The target is a hemerythrin-like domain-containing protein from Marinobacter.

Target sequence: MATLNQVRHDHANMARLLHVLLLRHESLEQGERPDFHLIREVVDYILDYMNAFVKPLERLYSEHQMARKFKAGEAGQQLAEDYQALRERLDLLSENIDMILLDAVVPMDRFADDLKAYLDAHLAYLRAEREQLFPFFREQLTEEEQKRLLDMLPDGAQANLARLKEDYPQLYEEFKAAPSPFA

Starting minibinder: SKTRRERRREAFEEAAYKLLKVVFDILDERGGDVSPERAGLLIRLARLINPSIAFRLMAQDFGD

A model of the two together, with the target as the first chain:
């Protein structure tokens, strides 16, 4: 009951990282230089999140008969391609951020355009996933299957939040302040 | 020793593994006669839930 609503809220909260970047795009459009170290921190976190499935899938392909069947089929190929366009956009931004932090010359109006294009694409992707997958969850899974999936949600981790504050202090403060992009 | 970012990645990956394993167990229990479209939707559902797990590990305090 409340657990699926918690997933909806958490999904919106994950999208708040994109809002942190949207604020930096607004600074660029105003002719101001944003904090590129903060942008680096947010991009790193998103990359870690987007890449979270790579090793687990490889492990399951070696351990699980159904995962091997999935890998061999068309659905497995489509899953490997799902993030390709977003990843390519994000990799370009990551390279440009590295150059900016090394004081290389990077055209700022082009960087701003690439950042906006990435943010628009990623928000559209998340919106489409919410619209397609939450109804699928409710309508196509049994209550037992729903519970098994939702039981994977951790209860919460004060220690993990403390690590975020220590590892990415600028991100932590902006994230706490950011409104949900999906309201 | 491991950096904090490496520990973060490991936590995300462990959560993703548990979630994906449940998805493949469900597919197996349904007899393996699951259309490629339906199998793809189940895996994409794991992608939707895994970011929620990662966020909850990071940002519990937003529930204060």
């Amino acid at each position: 009951m409340a657990t699926l609503n918690q997933v909806r809220h958490d999904h919106a909260n994950m999208a708040r990282l994109l809002h942190v970047l949207l604020l930096r795009h607004e600074s660029l459009e105003q002719g101001e230089r944003p904090d590129f170290h903060l942008i680096r921190e947010v991009v790193d976190y998103i990359l870690d999140y987007m890449n979270a499935f790579v090793k687990p899938l490889e492990r399951l392909y070696s351990e699980h008969q159904m995962a091997r069947k999935f890998k061999a089929g068309e659905a497995g190929q489509q899953l490997a391609e799902d993030y390709q366009a977003l990843r390519e956009r994000l990799d370009l931004l990551s390279e440009n951020i590295d150059m900016i932090l090394l004081d290389a010359v990077v055209p700022m109006d082009r960087f701003a355009d690439d950042l906006k294009a990435y943010l628009d694409a990623h928000l559209a992707y998340l919106r489409a996933e919410r619209e397609q997958l939450f109804p699928f969850f409710r309508e196509q899974l049994t209550e037992e299957e729903q519970k098994r999936l939702l039981d994977m949600l951790p209860d919460g981790a004060q220690a993990n939040l403390a690590r975020l504050k220590e590892d990415y202090p600028q991100l932590y403060e902006e994230f706490k302040a950011a409104p949900s992009p999906f309201a | 020793s491991k950096t904090r970012r490496e520990r973060r990645r490991e936590a995300f990956e462990e959560a993703a593994y548990k979630l994906l394993k449940v998805v493949f167990d469900i597919l197996d229990e349904r007899g393996g006669d699951v259309s490629p479209e339906r199998a793809g939707l189940l895996i994409r559902l794991a992608r939707l839930i895994n970011p929620s797990i990662a966020f909850r590990l990071m940002a519990q305090d937003f529930g204060d």

The structures and binding effects below all come from a structural model, so read them as plausible predictions that have not been measured.

The first mutant is G40F, in the binder's second helix, where the glycine only grazes target F70 and A75. With G40F introduced, predicted affinity holds steady, and the starting design remains the parent. The phenylalanine lies against target A75, Q78, L79 and D82, but binder R47 loses its hydrogen bond to the backbone of target L79. There is room for a ring here, though gains and losses may cancel.

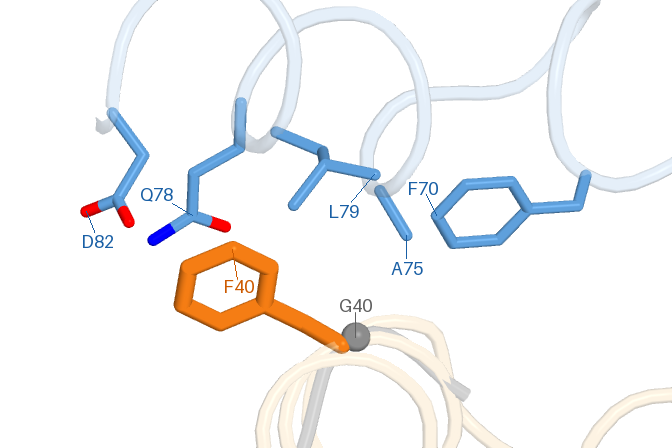
G40F, with the old residue in gray, the new side chain in orange, and target F70, A75, Q78, L79 and D82 in blue. Each close-up shows one of several predicted models, with close polar atoms joined by dashes; only those that persist from model to model count as bonds in the text.

D61M replaces an aspartate near the binder's C-terminus that has no lasting contact with the target. The prediction for D61M is affinity-neutral, so it is not kept. Methionine finds no stable partner either, which probably explains why trading a charge for a hydrophobic group matters so little.

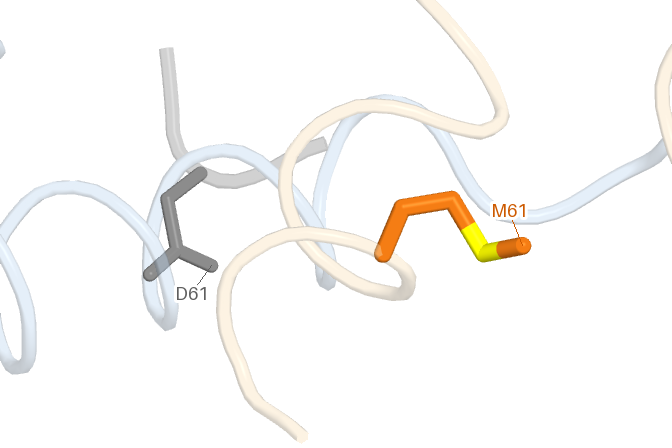
D61M, with the old binder overlaid on the new pose and no target residue near enough to draw.

Y17L is in the binder's first helix, where the tyrosine rests on target P56, R59 and L60 and hydrogen-bonds to E63. Predicted binding goes up with Y17L, and this mutant becomes the parent. Leucine keeps P56 and L60 while giving up R59 and E63, and nearby binder L20 now reaches target P56. A compact aliphatic side chain seems to suit this nonpolar patch well enough to outweigh the lost hydrogen bond.

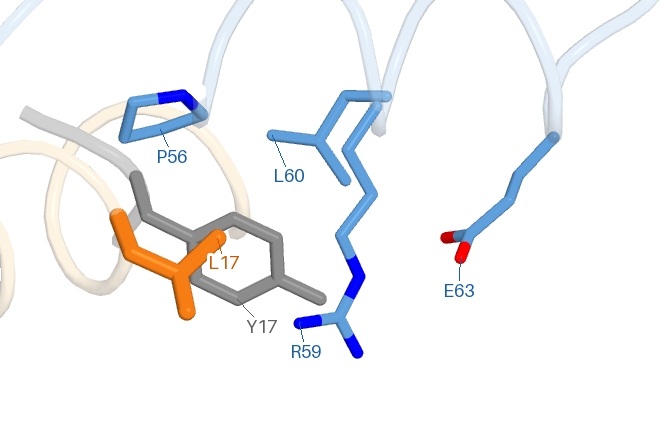
Y17L beside target P56, R59, L60 and E63.

R44Y changes a second-helix arginine that lies along target L79 and L133. Carrying R44Y, the binder is predicted to bind much more weakly than the parent, and the substitution is dropped. The tyrosine meets target G76 and A80 instead of the leucines, and binder L20 and A46 both lose target F53. A rigid ring probably cannot follow the path of the flexible arginine.

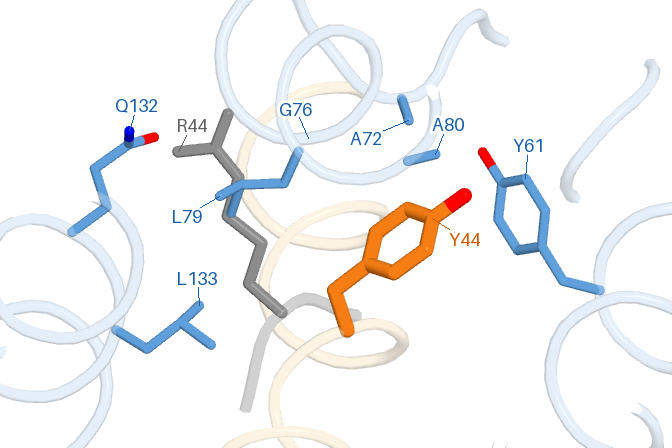
R44Y among target G76, L79, A80, Q132 and L133.

R44M puts methionine in place of that same arginine against target L79 and L133. With R44M in place, modelled affinity stays level, so the parent keeps R44. Methionine holds both leucines and adds target A80. Taken with the tyrosine result, this suggests that a long, flexible chain matters more here than a positive charge.

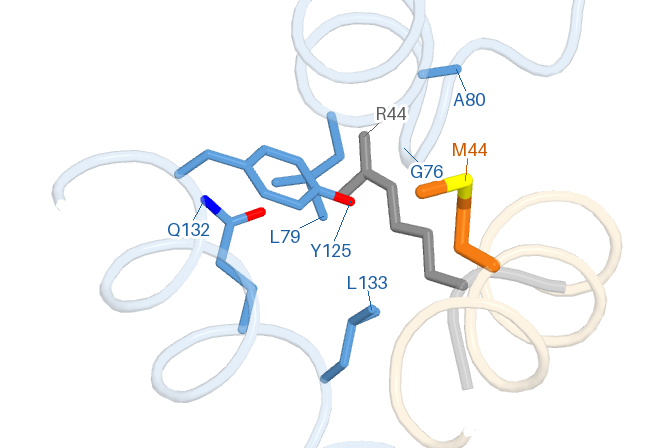
R44M with target G76, L79, A80 and L133.

L20K alters a first-helix leucine nestled against target F53, P56, L57 and L60. The model marks L20K as strongly affinity-reducing, and it is discarded. Lysine gives up that packing and forms a salt bridge with target E63, while sitting close to the like charge of target R59. Farther along the helix, binder R5 and R9 lose their packing against target D48. The ion pair is evidently poor compensation for vacating a hydrophobic site.

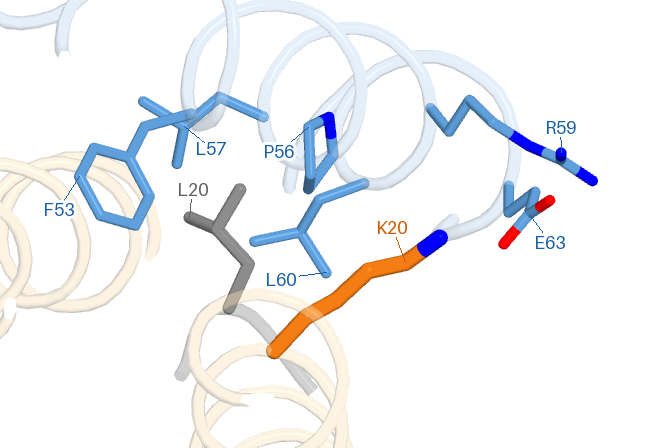
L20K near target F53, P56, L57, R59, L60 and E63.

L20Y tries an aromatic residue where the leucine meets target F53, P56, L57 and L60. Computed binding goes down sharply with L20Y, so leucine stays. The tyrosine touches the same target residues, so its own contacts do not explain the drop. Binder A46 loses target F53, however, and binder N50 loses a hydrogen bond to the backbone of target Y49. The larger ring may be crowding the site.

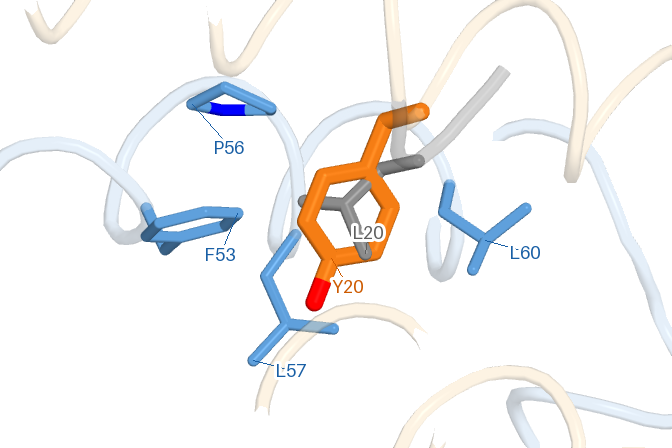
L20Y against target F53, P56, L57 and L60.

R38Y sits early in the binder's second helix, where the arginine hydrogen-bonds to target Q140. Carrying R38Y, the binder is greatly improved in predicted binding, and Y17L/R38Y becomes the parent. The tyrosine gives up the hydrogen bond and packs against target F136, while binder I53 gains contact with target M152. A broad ring against an aromatic target residue probably buries more nonpolar surface, and an exposed hydrogen bond that competes with water may be a small loss.

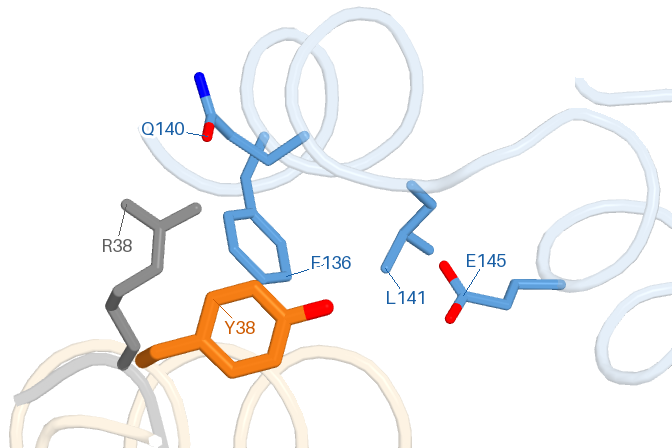
R38Y with target F136, Q140, L141 and E145.

Y38A trims that tyrosine, which rests on target F136, down to a methyl group. With Y38A introduced, predicted affinity falls steeply, and the tyrosine is retained. Alanine still touches F136 but can cover far less of it, and binder R44 loses its hold on target L79 and Q132. Simply removing the arginine is therefore unlikely to explain the earlier gain, and the ring itself appears to count.

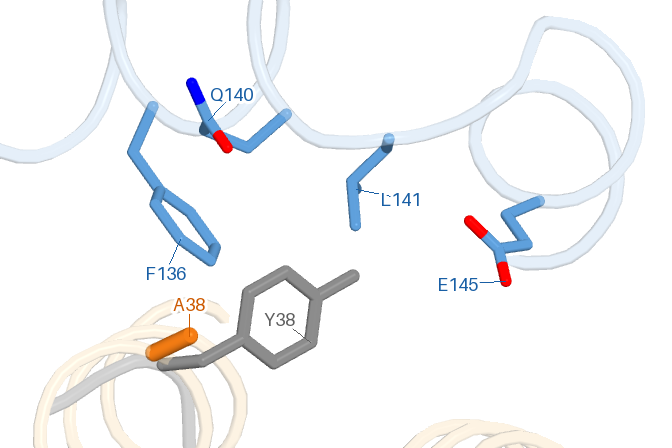
Y38A with target F136, Q140, L141 and E145.

L17Y restores the original tyrosine where the binder's leucine touches target P56 and L60, this time with Y38 present. The computed verdict on L17Y is strongly affinity-reducing, so L17 stays. The contact with target R59 and the hydrogen bond to E63 return, but binder F24 loses target Y61 and binder I26 loses target L149. Leucine is thus preferred in both backgrounds, perhaps because it lets the rest of the first helix seat better.

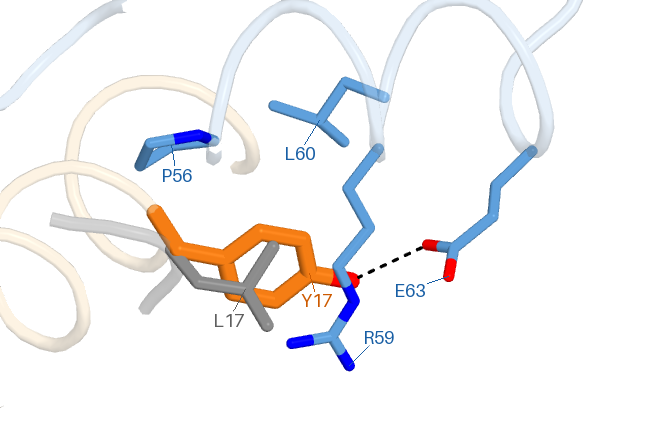
L17Y beside target P56, R59, L60 and E63.

N50D changes a second-helix asparagine that touches target F53 and hydrogen-bonds to the backbone of target Y49. Predicted binding goes down with N50D, and the parent is unchanged. Aspartate keeps the F53 contact but loses the hydrogen bond. The two side chains are nearly the same shape, so the likely causes are the missing amide donor and the cost of placing a charge beside an aromatic ring.

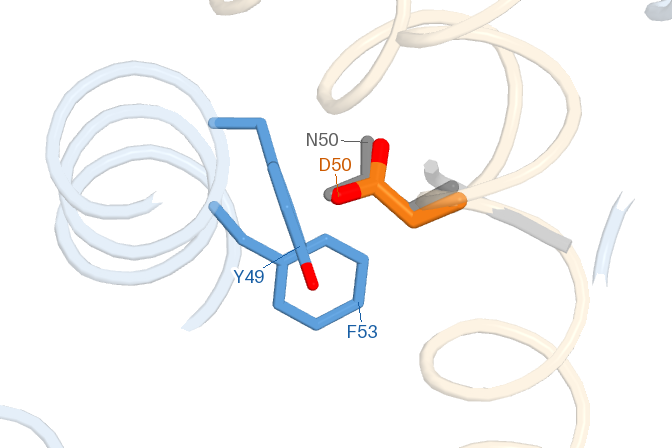
N50D next to target Y49 and F53.

A59P falls late in the binder's second helix, where alanine touches A159 and N160 in a target loop. Carrying A59P, the binder is expected to be badly impaired relative to the parent, so alanine is kept. Proline makes no lasting target contact, and distant binder residues L17 and K21 lose target L60. Proline lacks the backbone NH that a helix relies on, so it may distort this end and disturb the wider fit.

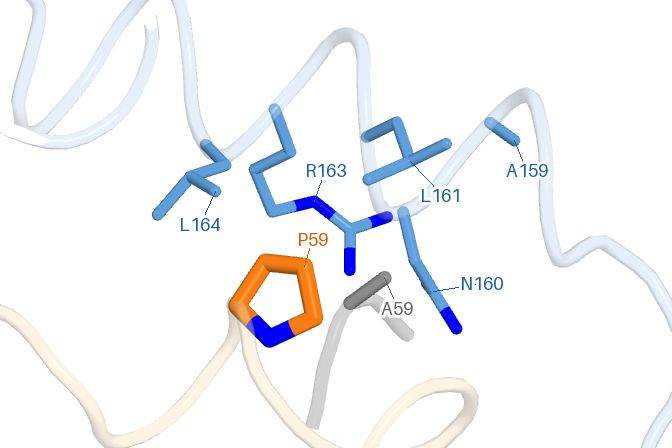
A59P near target A159, N160, L161, R163 and L164.

L41S shrinks a second-helix leucine that touches target F136. With L41S introduced, modelled affinity is about the same, and the substitution is not carried forward. Serine still contacts F136, while binder R44 trades its hydrogen bond to target Q132 for a salt bridge with target D82. Bulk at position 41 seems dispensable, possibly because binder Y38 and L42 already cover F136.

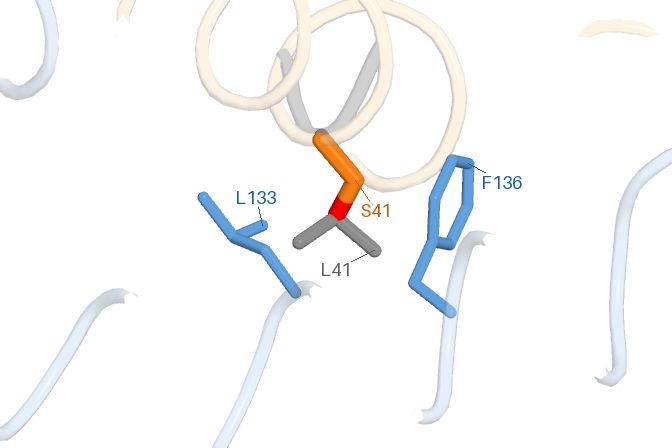
L41S with target L133 and F136.

D28M replaces a first-helix aspartate that just brushes target H64. D28M is predicted to be strongly affinity-reducing and is left behind. Methionine finds no stable contact, and the binder shifts on the target, with binder I43 losing target L57 and binder R44 losing target L79 and Q132. The local contacts do not explain why so peripheral a change would move the binder.

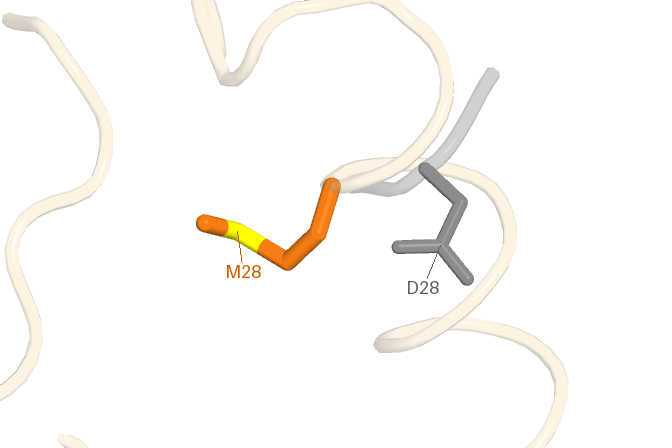
D28M, with the old binder overlaid on the new pose and no target residue within drawing range.

L45F enlarges a second-helix leucine that sits against target F136 and F137. Computed binding goes down with L45F, so the parent keeps leucine. The ring retains F137 and reaches target L133 and F134, but leaves F136. Binder I43 also loses target Y61, and binder I53 loses target M152. The extra bulk probably fits only at its neighbors' expense.

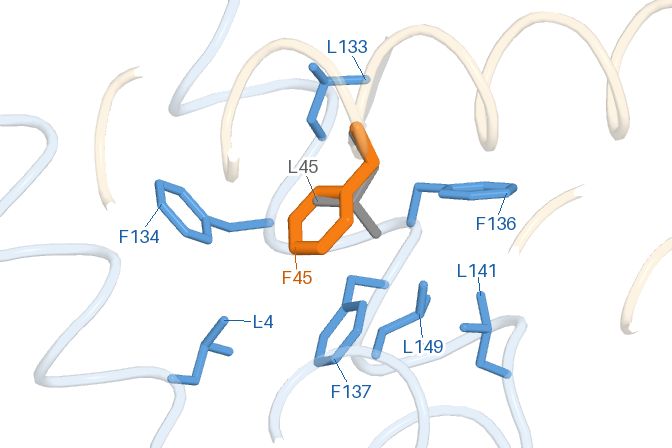
L45F among target L133, F134, F136 and F137.

P51A removes a second-helix proline that contacts target Y49. Carrying P51A, the binder is essentially unchanged in predicted binding, and the parent stands. Alanine touches Y49 too, which suggests that a small nonpolar residue is enough and the proline ring is not essential.

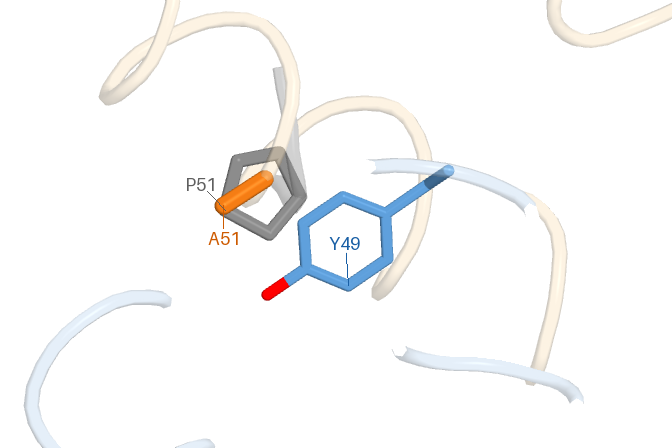
P51A against target Y49.

I49V shortens a second-helix isoleucine that only lightly touches target V7, L149 and L153. With I49V introduced, predicted affinity falls a long way, and isoleucine is retained. Valine does pack against L153, while binder I26 loses target L149. These contacts hardly account for so large an effect, although the extra carbon of isoleucine might support packing between the binder's own helices.

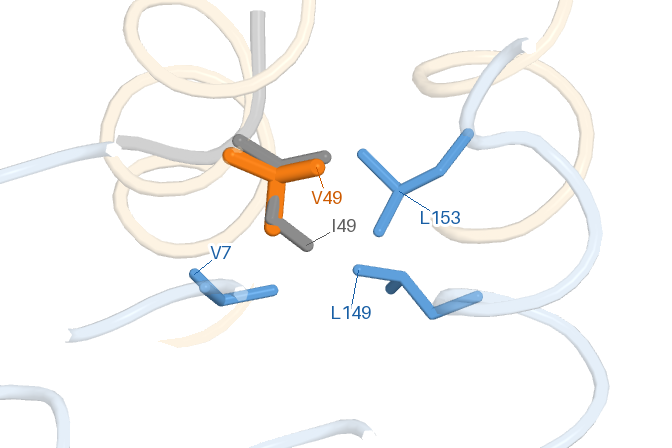
I49V near target V7, L149 and L153.

The best design overall is Y17L/R38Y, which is predicted to bind far better than the starting minibinder, with a confidently modelled interface.

Final sequence: SKTRRERRREAFEEAALKLLKVVFDILDERGGDVSPEYAGLLIRLARLINPSIAFRLMAQDFGD

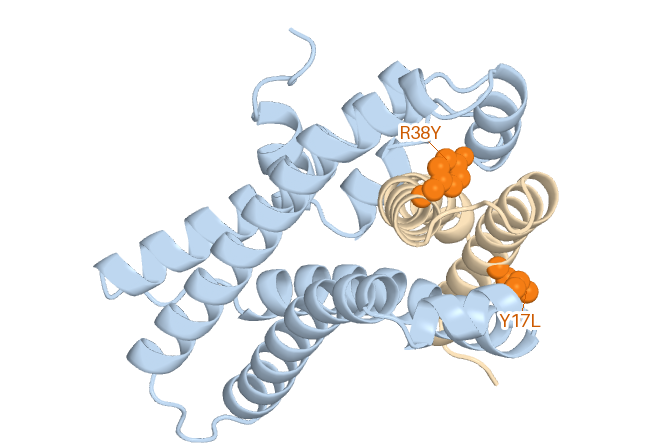
The final complex, with the target in pale blue, the binder in pale orange, and the substituted side chains L17 and Y38 as orange spheres.

For this target, the predictions favor two helices presenting closely fitted hydrophobic side chains. On the binder's first helix, that means leucine at 17 and 20 against the target patch formed by F53, P56, L57 and L60. On the second, they favor tyrosine at 38 against target F136, a long flexible residue such as arginine or methionine at 44 against target L79 and L133, and leucine at 45 against target F136 and F137. Binder I49, the hydrogen-bonding amide of N50 and the small helix-friendly A59 are also worth keeping.

The modelled interface further relies on binder F12, F24, I43 and L48 for packing, and on salt bridges from binder R5, R8 and R9 to target D48, from R47 to target D82, and from R56 to target D10. None of those binder positions was substituted, so their preferences are untested.

Binder positions 40, 41, 51 and 61 tolerate the substitutions tried, with no predicted gain. The predictions argue against the aromatic rings tried at 17, 20, 44 and 45, a charge at 20 or 50, trimming 38 or 49, proline at 59, and methionine at 28. An added hydrogen bond or salt bridge does not appear to make up for a poorer hydrophobic fit.